Interviewer: What surface does the binder cover on our target, a macro domain-containing protein from Bacillota?

Designer: A patch of strands and loops, largely hydrophobic in the middle, with helices and charged residues around the rim. The minibinder lays two helices across it. Nothing here is measured: structures and effects on binding are all computed.

Interviewer: The target sequence is: MDIRITFEDIFEIESDGLVFFSDNALLDEGSNSLIENAGERVLLPLSKVQGVATGDVKLIPGFDLKQLYIFLTVLPEDIESKLNQKLFKDSFKKIIELSKEYNLESIAINLNYLKERYGEYYIDCLNRVLRSDDYKFEDLIVFLCG

The starting binder is: MSERERVREEIAELYADYLFSLYYEAMSRLKRSGNASFEELREFRRRFFEEADRFIEEEVERELRRRQ

Modelled complex:
Amino acid sequence: MDIRITFEDIFEIESDGLVFFSDNALLDEGSNSLIENAGERVLLPLSKVQGVATGDVKLIPGFDLKQLYIFLTVLPEDIESKLNQKLFKDSFKKIIELSKEYNLESIAINLNYLKERYGEYYIDCLNRVLRSDDYKFEDLIVFLCG
Amino acid sequence: MSERERVREEIAELYADYLFSLYYEAMSRLKRSGNASFEELREFRRRFFEEADRFIEEEVERELRRRQ
């Protein structure tokens, strides 16, 4: 896994995929920013994110983004229990597997969202996926936008 | 919301998975070929959704006529 840390705006990164973390509300600042950059076509699939279980991932087109794809995923409320840590990791495992299936060479992840939601404890859970034996040799470039 | 707008939402929802599947396959094929730049992939995407919009409008017109 080729991990690159950047402070650029996630929507300006020329990656194949963008990871978007949804919640049930869909009315937060993050959703507005996605709609502004992706355009109105994103509204229909975004309105259906309530059908995405925690730890699952929905792939949709990137619409008007620089990115070609959007990964919609729902993360657990916290990562304190083993179950929630598994659900957190399951989301990223599915994103990596979908990236392989559709020949994506790069994805962008919003670290500010993860830090805001989980404090600094997200780092260990995220590294356990990206540096695992299953994925550590993958060619995928992961932009961590902070 | 007008009847046309309501029908458009229904038709878009009905065909969304189909149109997205076509997008994924076409984009994956273009990326695998190695012959398209990032800008060319984005231009293909733009044209794809223009055609998708036209398809949806044709289905909307068919459904409105069916409901008469």

What does F49Q, in the binder's second helix, do?

Designer: It is predicted to diminish binding. The phenylalanine rests against target R41, P61 and F63. Glutamine loses P61, and binder E13 stops packing against target K48. A polar amide probably covers this hydrophobic spot less well than a ring.

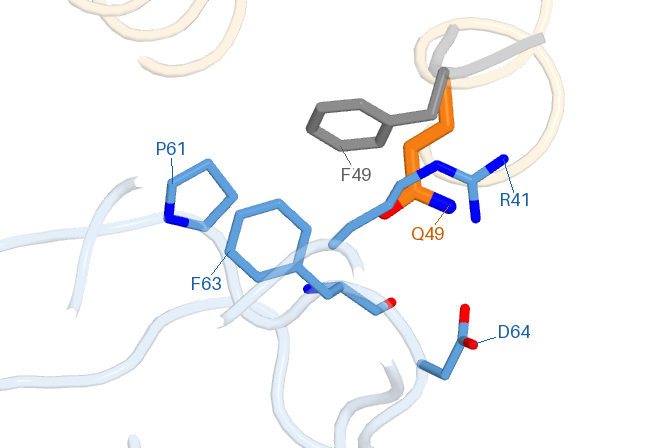
Binder replacement F49Q beside target R41, P61, F63 and D64, with the old side chain gray, the new one orange and target residues blue. Throughout, dashed lines are the polar contacts of just the one model drawn; only those that persist from model to model count as bonds in the text.

Interviewer: And S21G/R42V, one replacement in each helix?

Designer: That variant scores below the incumbent, the best design so far. Binder position 21 has no lasting target contact either way. Valine gives up the arginine's contact with target K66, and binder F38 comes away from target E14, S15 and K66. Glycine may also weaken the helix, so either replacement could be responsible.

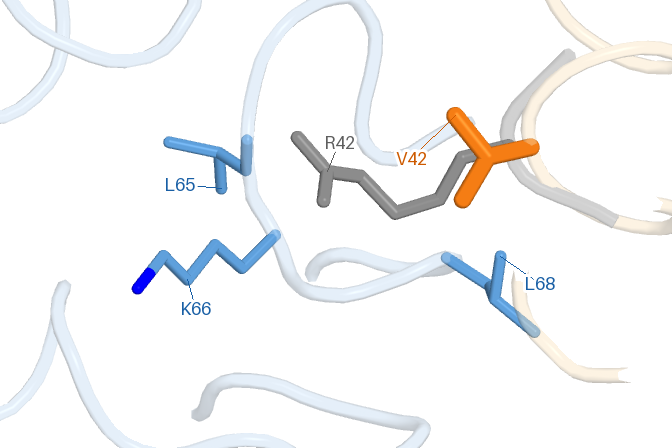
R42V near target L65, K66 and L68.

Interviewer: What about K31Q, in the first helix?

Designer: It is predicted to destabilize the complex. Lysine forms salt bridges with target D16 and E105, whereas glutamine only hydrogen-bonds to D16. Binder E13 and F38 lose packing too. This acidic corner seems to prefer a positive charge.

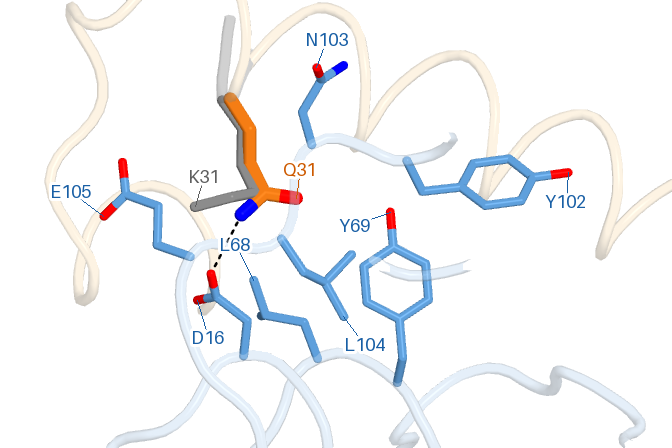
K31Q among target residues including D16, N103 and E105.

Interviewer: How does F49Y fare?

Designer: It scores far below the incumbent. The binder cannot be placed reliably, so there are no new contacts to interpret. Tyrosine adds just a hydroxyl, which may be hard to accommodate against target R41, P61 and F63.

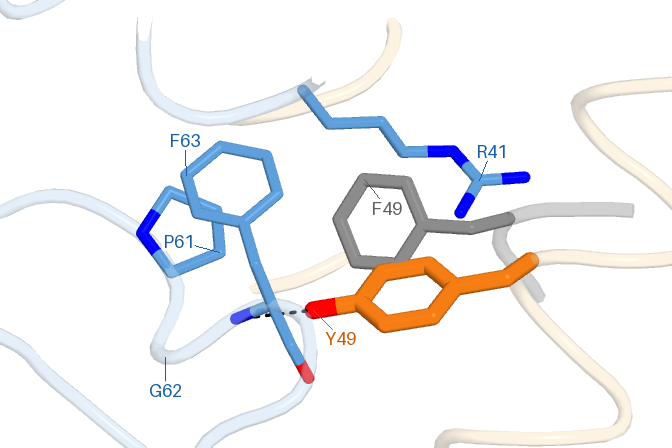
F49Y with target R41, P61, G62 and F63.

Interviewer: What happens with R45F, in the second helix?

Designer: This is predicted to diminish binding sharply. The arginine lies against target F63 and hydrogen-bonds to the backbone of F63, L65 and Q67. With phenylalanine, no dependable bound arrangement emerges, plausibly because its ring cannot donate hydrogen bonds to that loop.

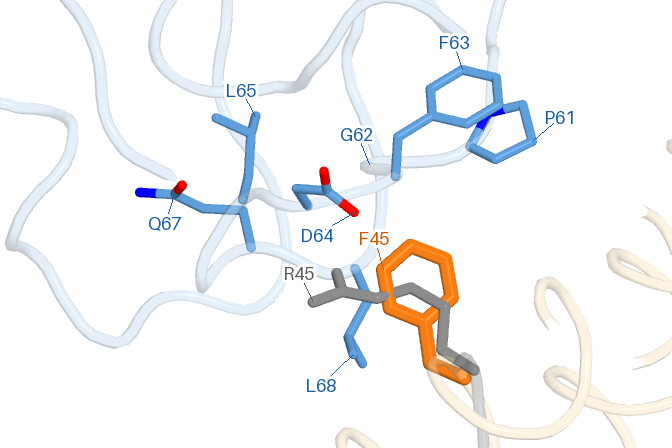
R45F beside target residues including F63, L65 and Q67.

Interviewer: And L41W/D53Y, along the same helix?

Designer: The pair is predicted to destabilize the complex severely. In the incumbent, binder L41 touches target L68 and binder D53 forms a salt bridge with target R41. The variant's placement is uncertain. Added bulk or lost charge could be the cause, but the replacements cannot be separated.

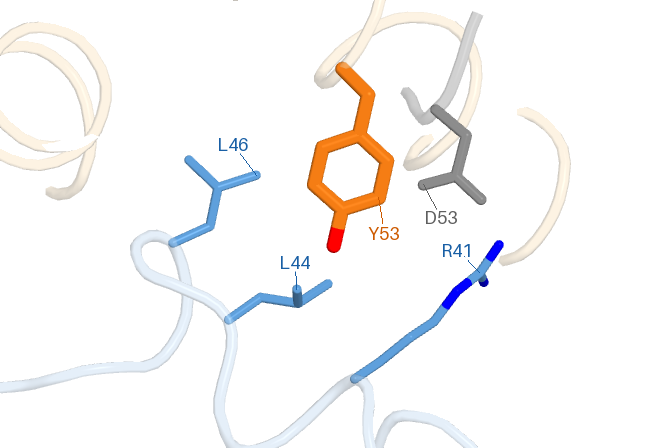
D53Y near target R41, L44 and L46.

Interviewer: What does F49R give?

Designer: A variant that scores far below the incumbent, with no trustworthy docked structure. I infer that a positive charge is poorly suited next to target R41, especially in place of a ring covering P61 and F63.

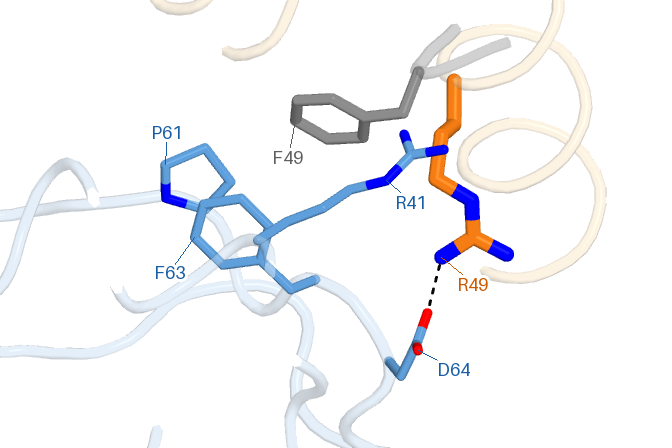
F49R with target R41, P61, F63 and D64.

Interviewer: How about E13D/F20Q, in the first helix?

Designer: Together they are predicted to diminish binding. Aspartate retains the salt bridge to target K48 but not the packing. Binder F20 spans target P45, P61 and F63, while glutamine reaches only P61, and binder F38 loses target L68. Reduced hydrophobic coverage is a likely reason, though neither replacement appears alone.

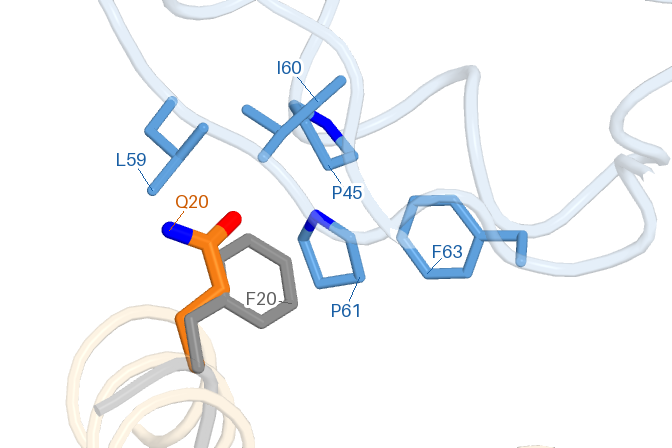
F20Q facing target residues including P45, P61 and F63.

Interviewer: And F49E?

Designer: It scores below the incumbent. Glutamate gains a salt bridge with target R41, but gives up the ring's packing and sits near the negative target D64. Binder F38 also loses target L68. The new charge pair apparently cannot repay those costs.

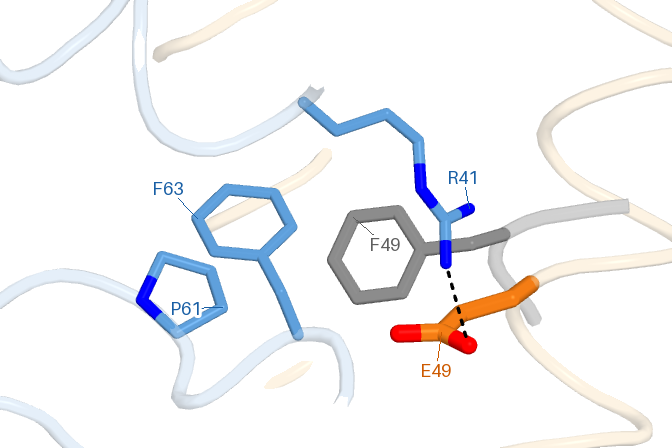
F49E beside target R41, P61 and F63.

Interviewer: What is the effect of D53E?

Designer: It is predicted to destabilize the complex, so the starting design remains the incumbent. The longer side chain keeps the salt bridge with target R41 and adds packing against it. The contacts don't explain the decline.

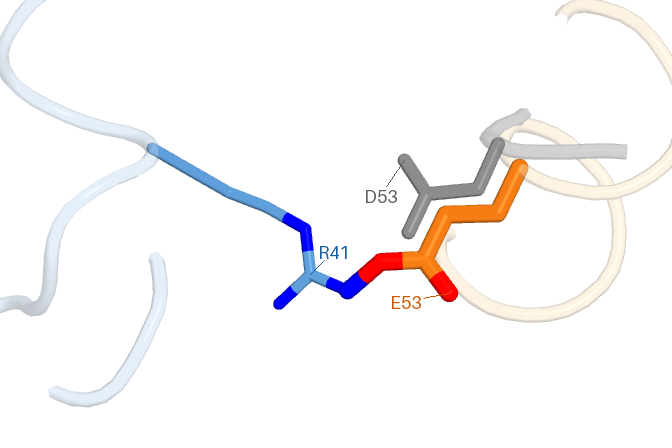
D53E next to target R41.

Interviewer: What about Y24F/S28N, in the first helix?

Designer: This variant is predicted to boost binding and becomes the incumbent. Phenylalanine drops the tyrosine's hydrogen bond to the target L59 backbone but still nestles among L59, I60, P61, Y69 and Y102. Asparagine preserves the serine's hydrogen bond to target N103, adds one to the E101 backbone and leans on Y102. Its longer reach may help, but the credit belongs to the pair.

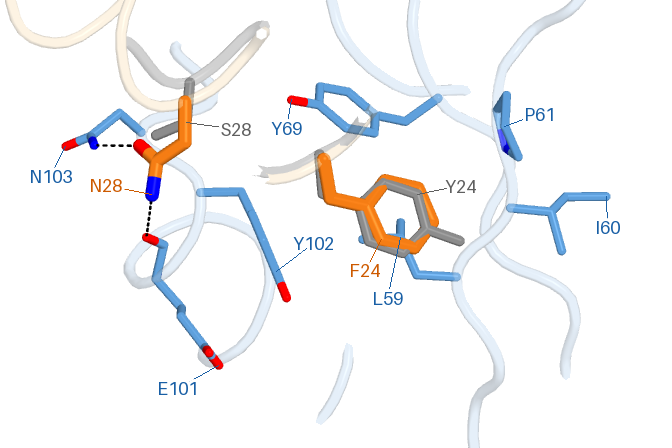
Y24F/S28N with target L59, I60, P61, Y69, E101, Y102 and N103.

Interviewer: With those carried forward, what does N35L do?

Designer: It scores about level with the incumbent and is not kept. Neither side chain at this binder loop position steadily engages the target, which may be why. Binder R32 gains contact with target N103, to no evident benefit.

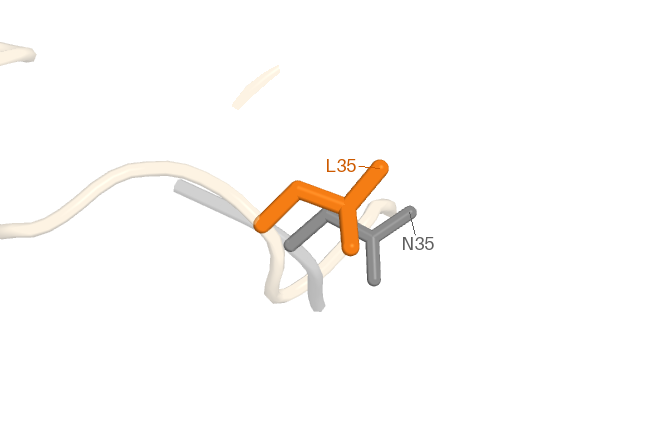
N35L, with no target residue close enough to be drawn.

Interviewer: How does F20Y fare?

Designer: It is predicted to stabilize the complex, and it joins the incumbent. Tyrosine keeps an aromatic ring over target P45, P61 and F63. Yet it loses the contact that phenylalanine has with target I60 in this background, and binder N28 loses its bond to the target E101 backbone. The gain has no clear explanation in the contacts.

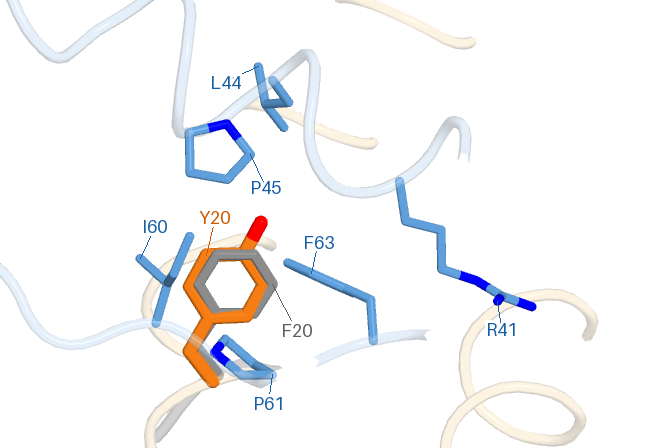
F20Y among target R41, L44, P45, I60, P61 and F63.

Interviewer: And E13A/R32L, both in the first helix?

Designer: Predicted binding is essentially unchanged, so the incumbent stays. Alanine gives up the salt bridge and packing with target K48, merely grazing it and L44. Leucine settles against target N103, which the arginine only brushes. Either both changes matter little or they offset each other.

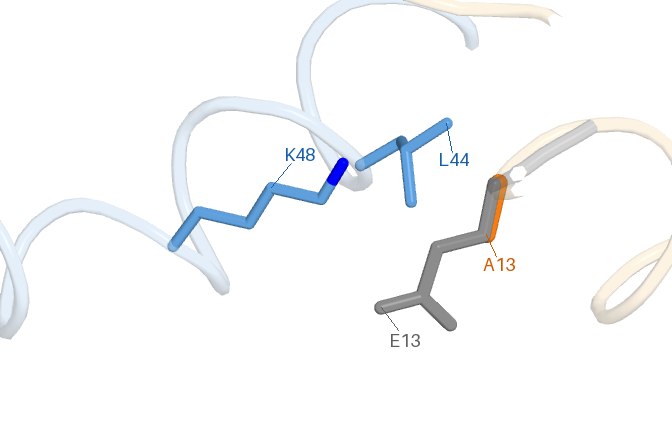
E13A near target L44 and K48.

Interviewer: What comes of R45P/D53S?

Designer: It is predicted to diminish binding greatly. Proline loses the arginine's hydrogen bonds to the target loop and scarcely reaches F63 and L68. Serine makes a hydrogen bond to target R41 in place of the salt bridge. Binder F38 and L41 both leave target L68, and F38 also leaves S15. Proline may distort the second helix, though serine could share the blame.

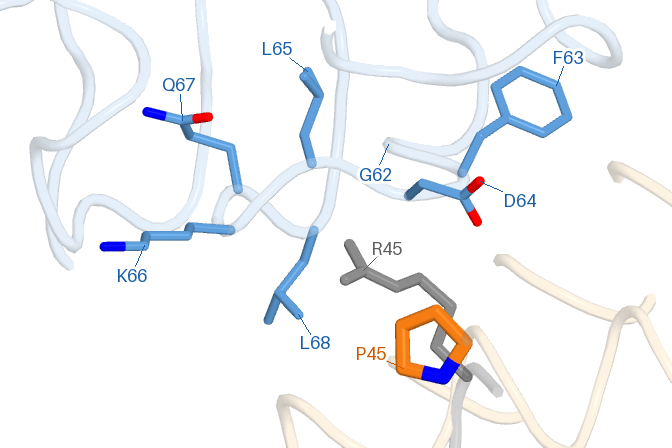
R45P beside the target loop from G62 to L68.

Interviewer: How about Y23E/R42Q, one in each helix?

Designer: It scores roughly even with the incumbent and is not carried forward. Binder Y23 lies against target P61 and Y69 and hydrogen-bonds to the L68 backbone, while glutamate only skims P61. Glutamine trades packing against target K66 for a bond to its backbone. Elsewhere, binder R32 and R45 gain packing and N28 loses some. The gains may compensate, or Y23 may matter less than its contacts suggest.

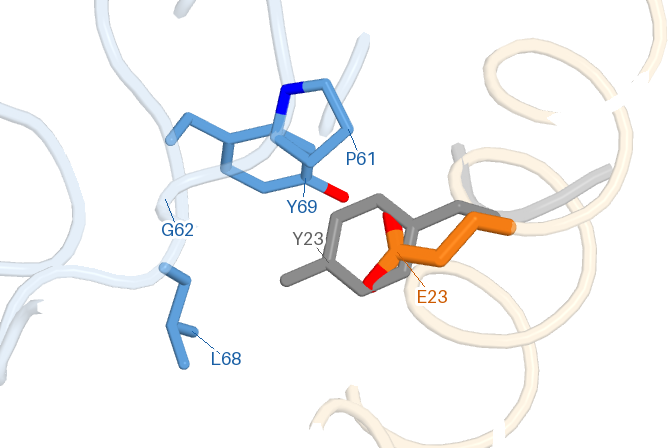
Y23E with target P61, G62, L68 and Y69.

Interviewer: What does R45K do?

Designer: It scores above the incumbent and takes its place. Lysine keeps the hydrogen bonds to the backbone of target F63, L65 and Q67, and fits against G62 as well as F63. Binder N28 regains its bond to the target E101 backbone, and binder R42 gains one to that of K66. The smaller charged tip may suit this loop better while still donating hydrogen bonds.

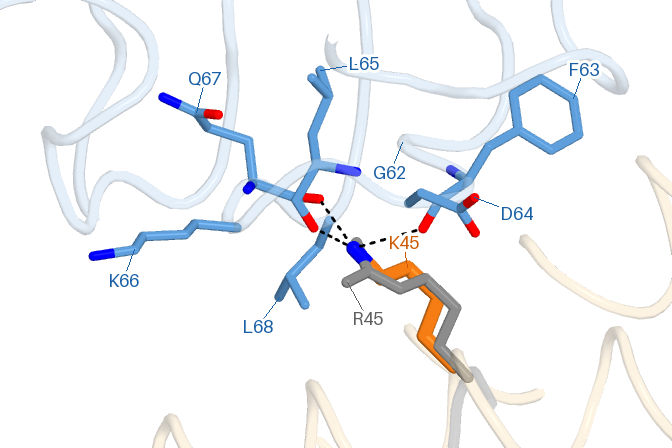
R45K beside the target loop from G62 to L68.

Interviewer: Which design is best overall?

Designer: The one carrying F20Y/Y24F/S28N/R45K, which scores far above the start and has a confidently predicted interface. Its sequence is: MSERERVREEIAELYADYLYSLYFEAMNRLKRSGNASFEELREFKRRFFEEADRFIEEEVERELRRRQ

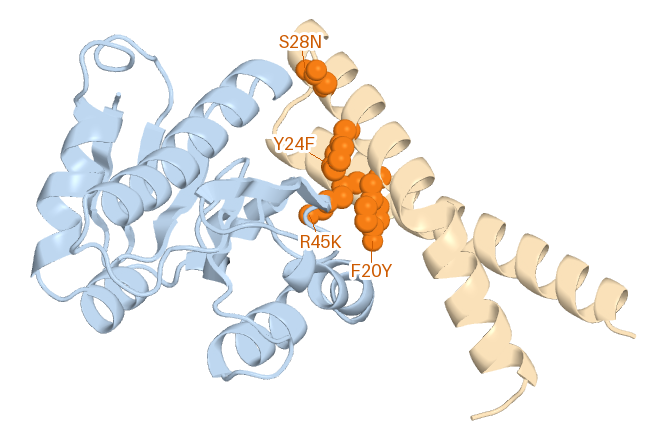
The whole final complex, with the target pale blue, the binder pale orange and the side chains of F20Y/Y24F/S28N/R45K as orange spheres.

Interviewer: So what does this target want from a binder?

Designer: The predictions favor aromatic rings around target P61, with tyrosine at binder position 20 and phenylalanine at 24 and 49. The choice of ring is local: the hydroxyl favored at 20 is strongly disfavored at 49, where glutamine, glutamate and especially arginine also fall short. Binder position 45 appears to need a flexible, positive hydrogen-bond donor for the target loop's backbone, with lysine ahead of arginine.

At the rim, they favor binder N28, in company with F24, reaching target E101 to N103, binder K31 facing target D16, and aspartate over glutamate at binder 53 opposite target R41. Binder M27, F38 and L41 cover target L68, though no variant isolates their contributions. Positions 13, 23, 32, 35 and 42 tolerate some replacements, mostly seen in pairs. The predictions argue against stripping the rings from 20 or 49, neutralizing 31, enlarging 41 and 53 together, or giving 45 a side chain that cannot hydrogen-bond to the loop.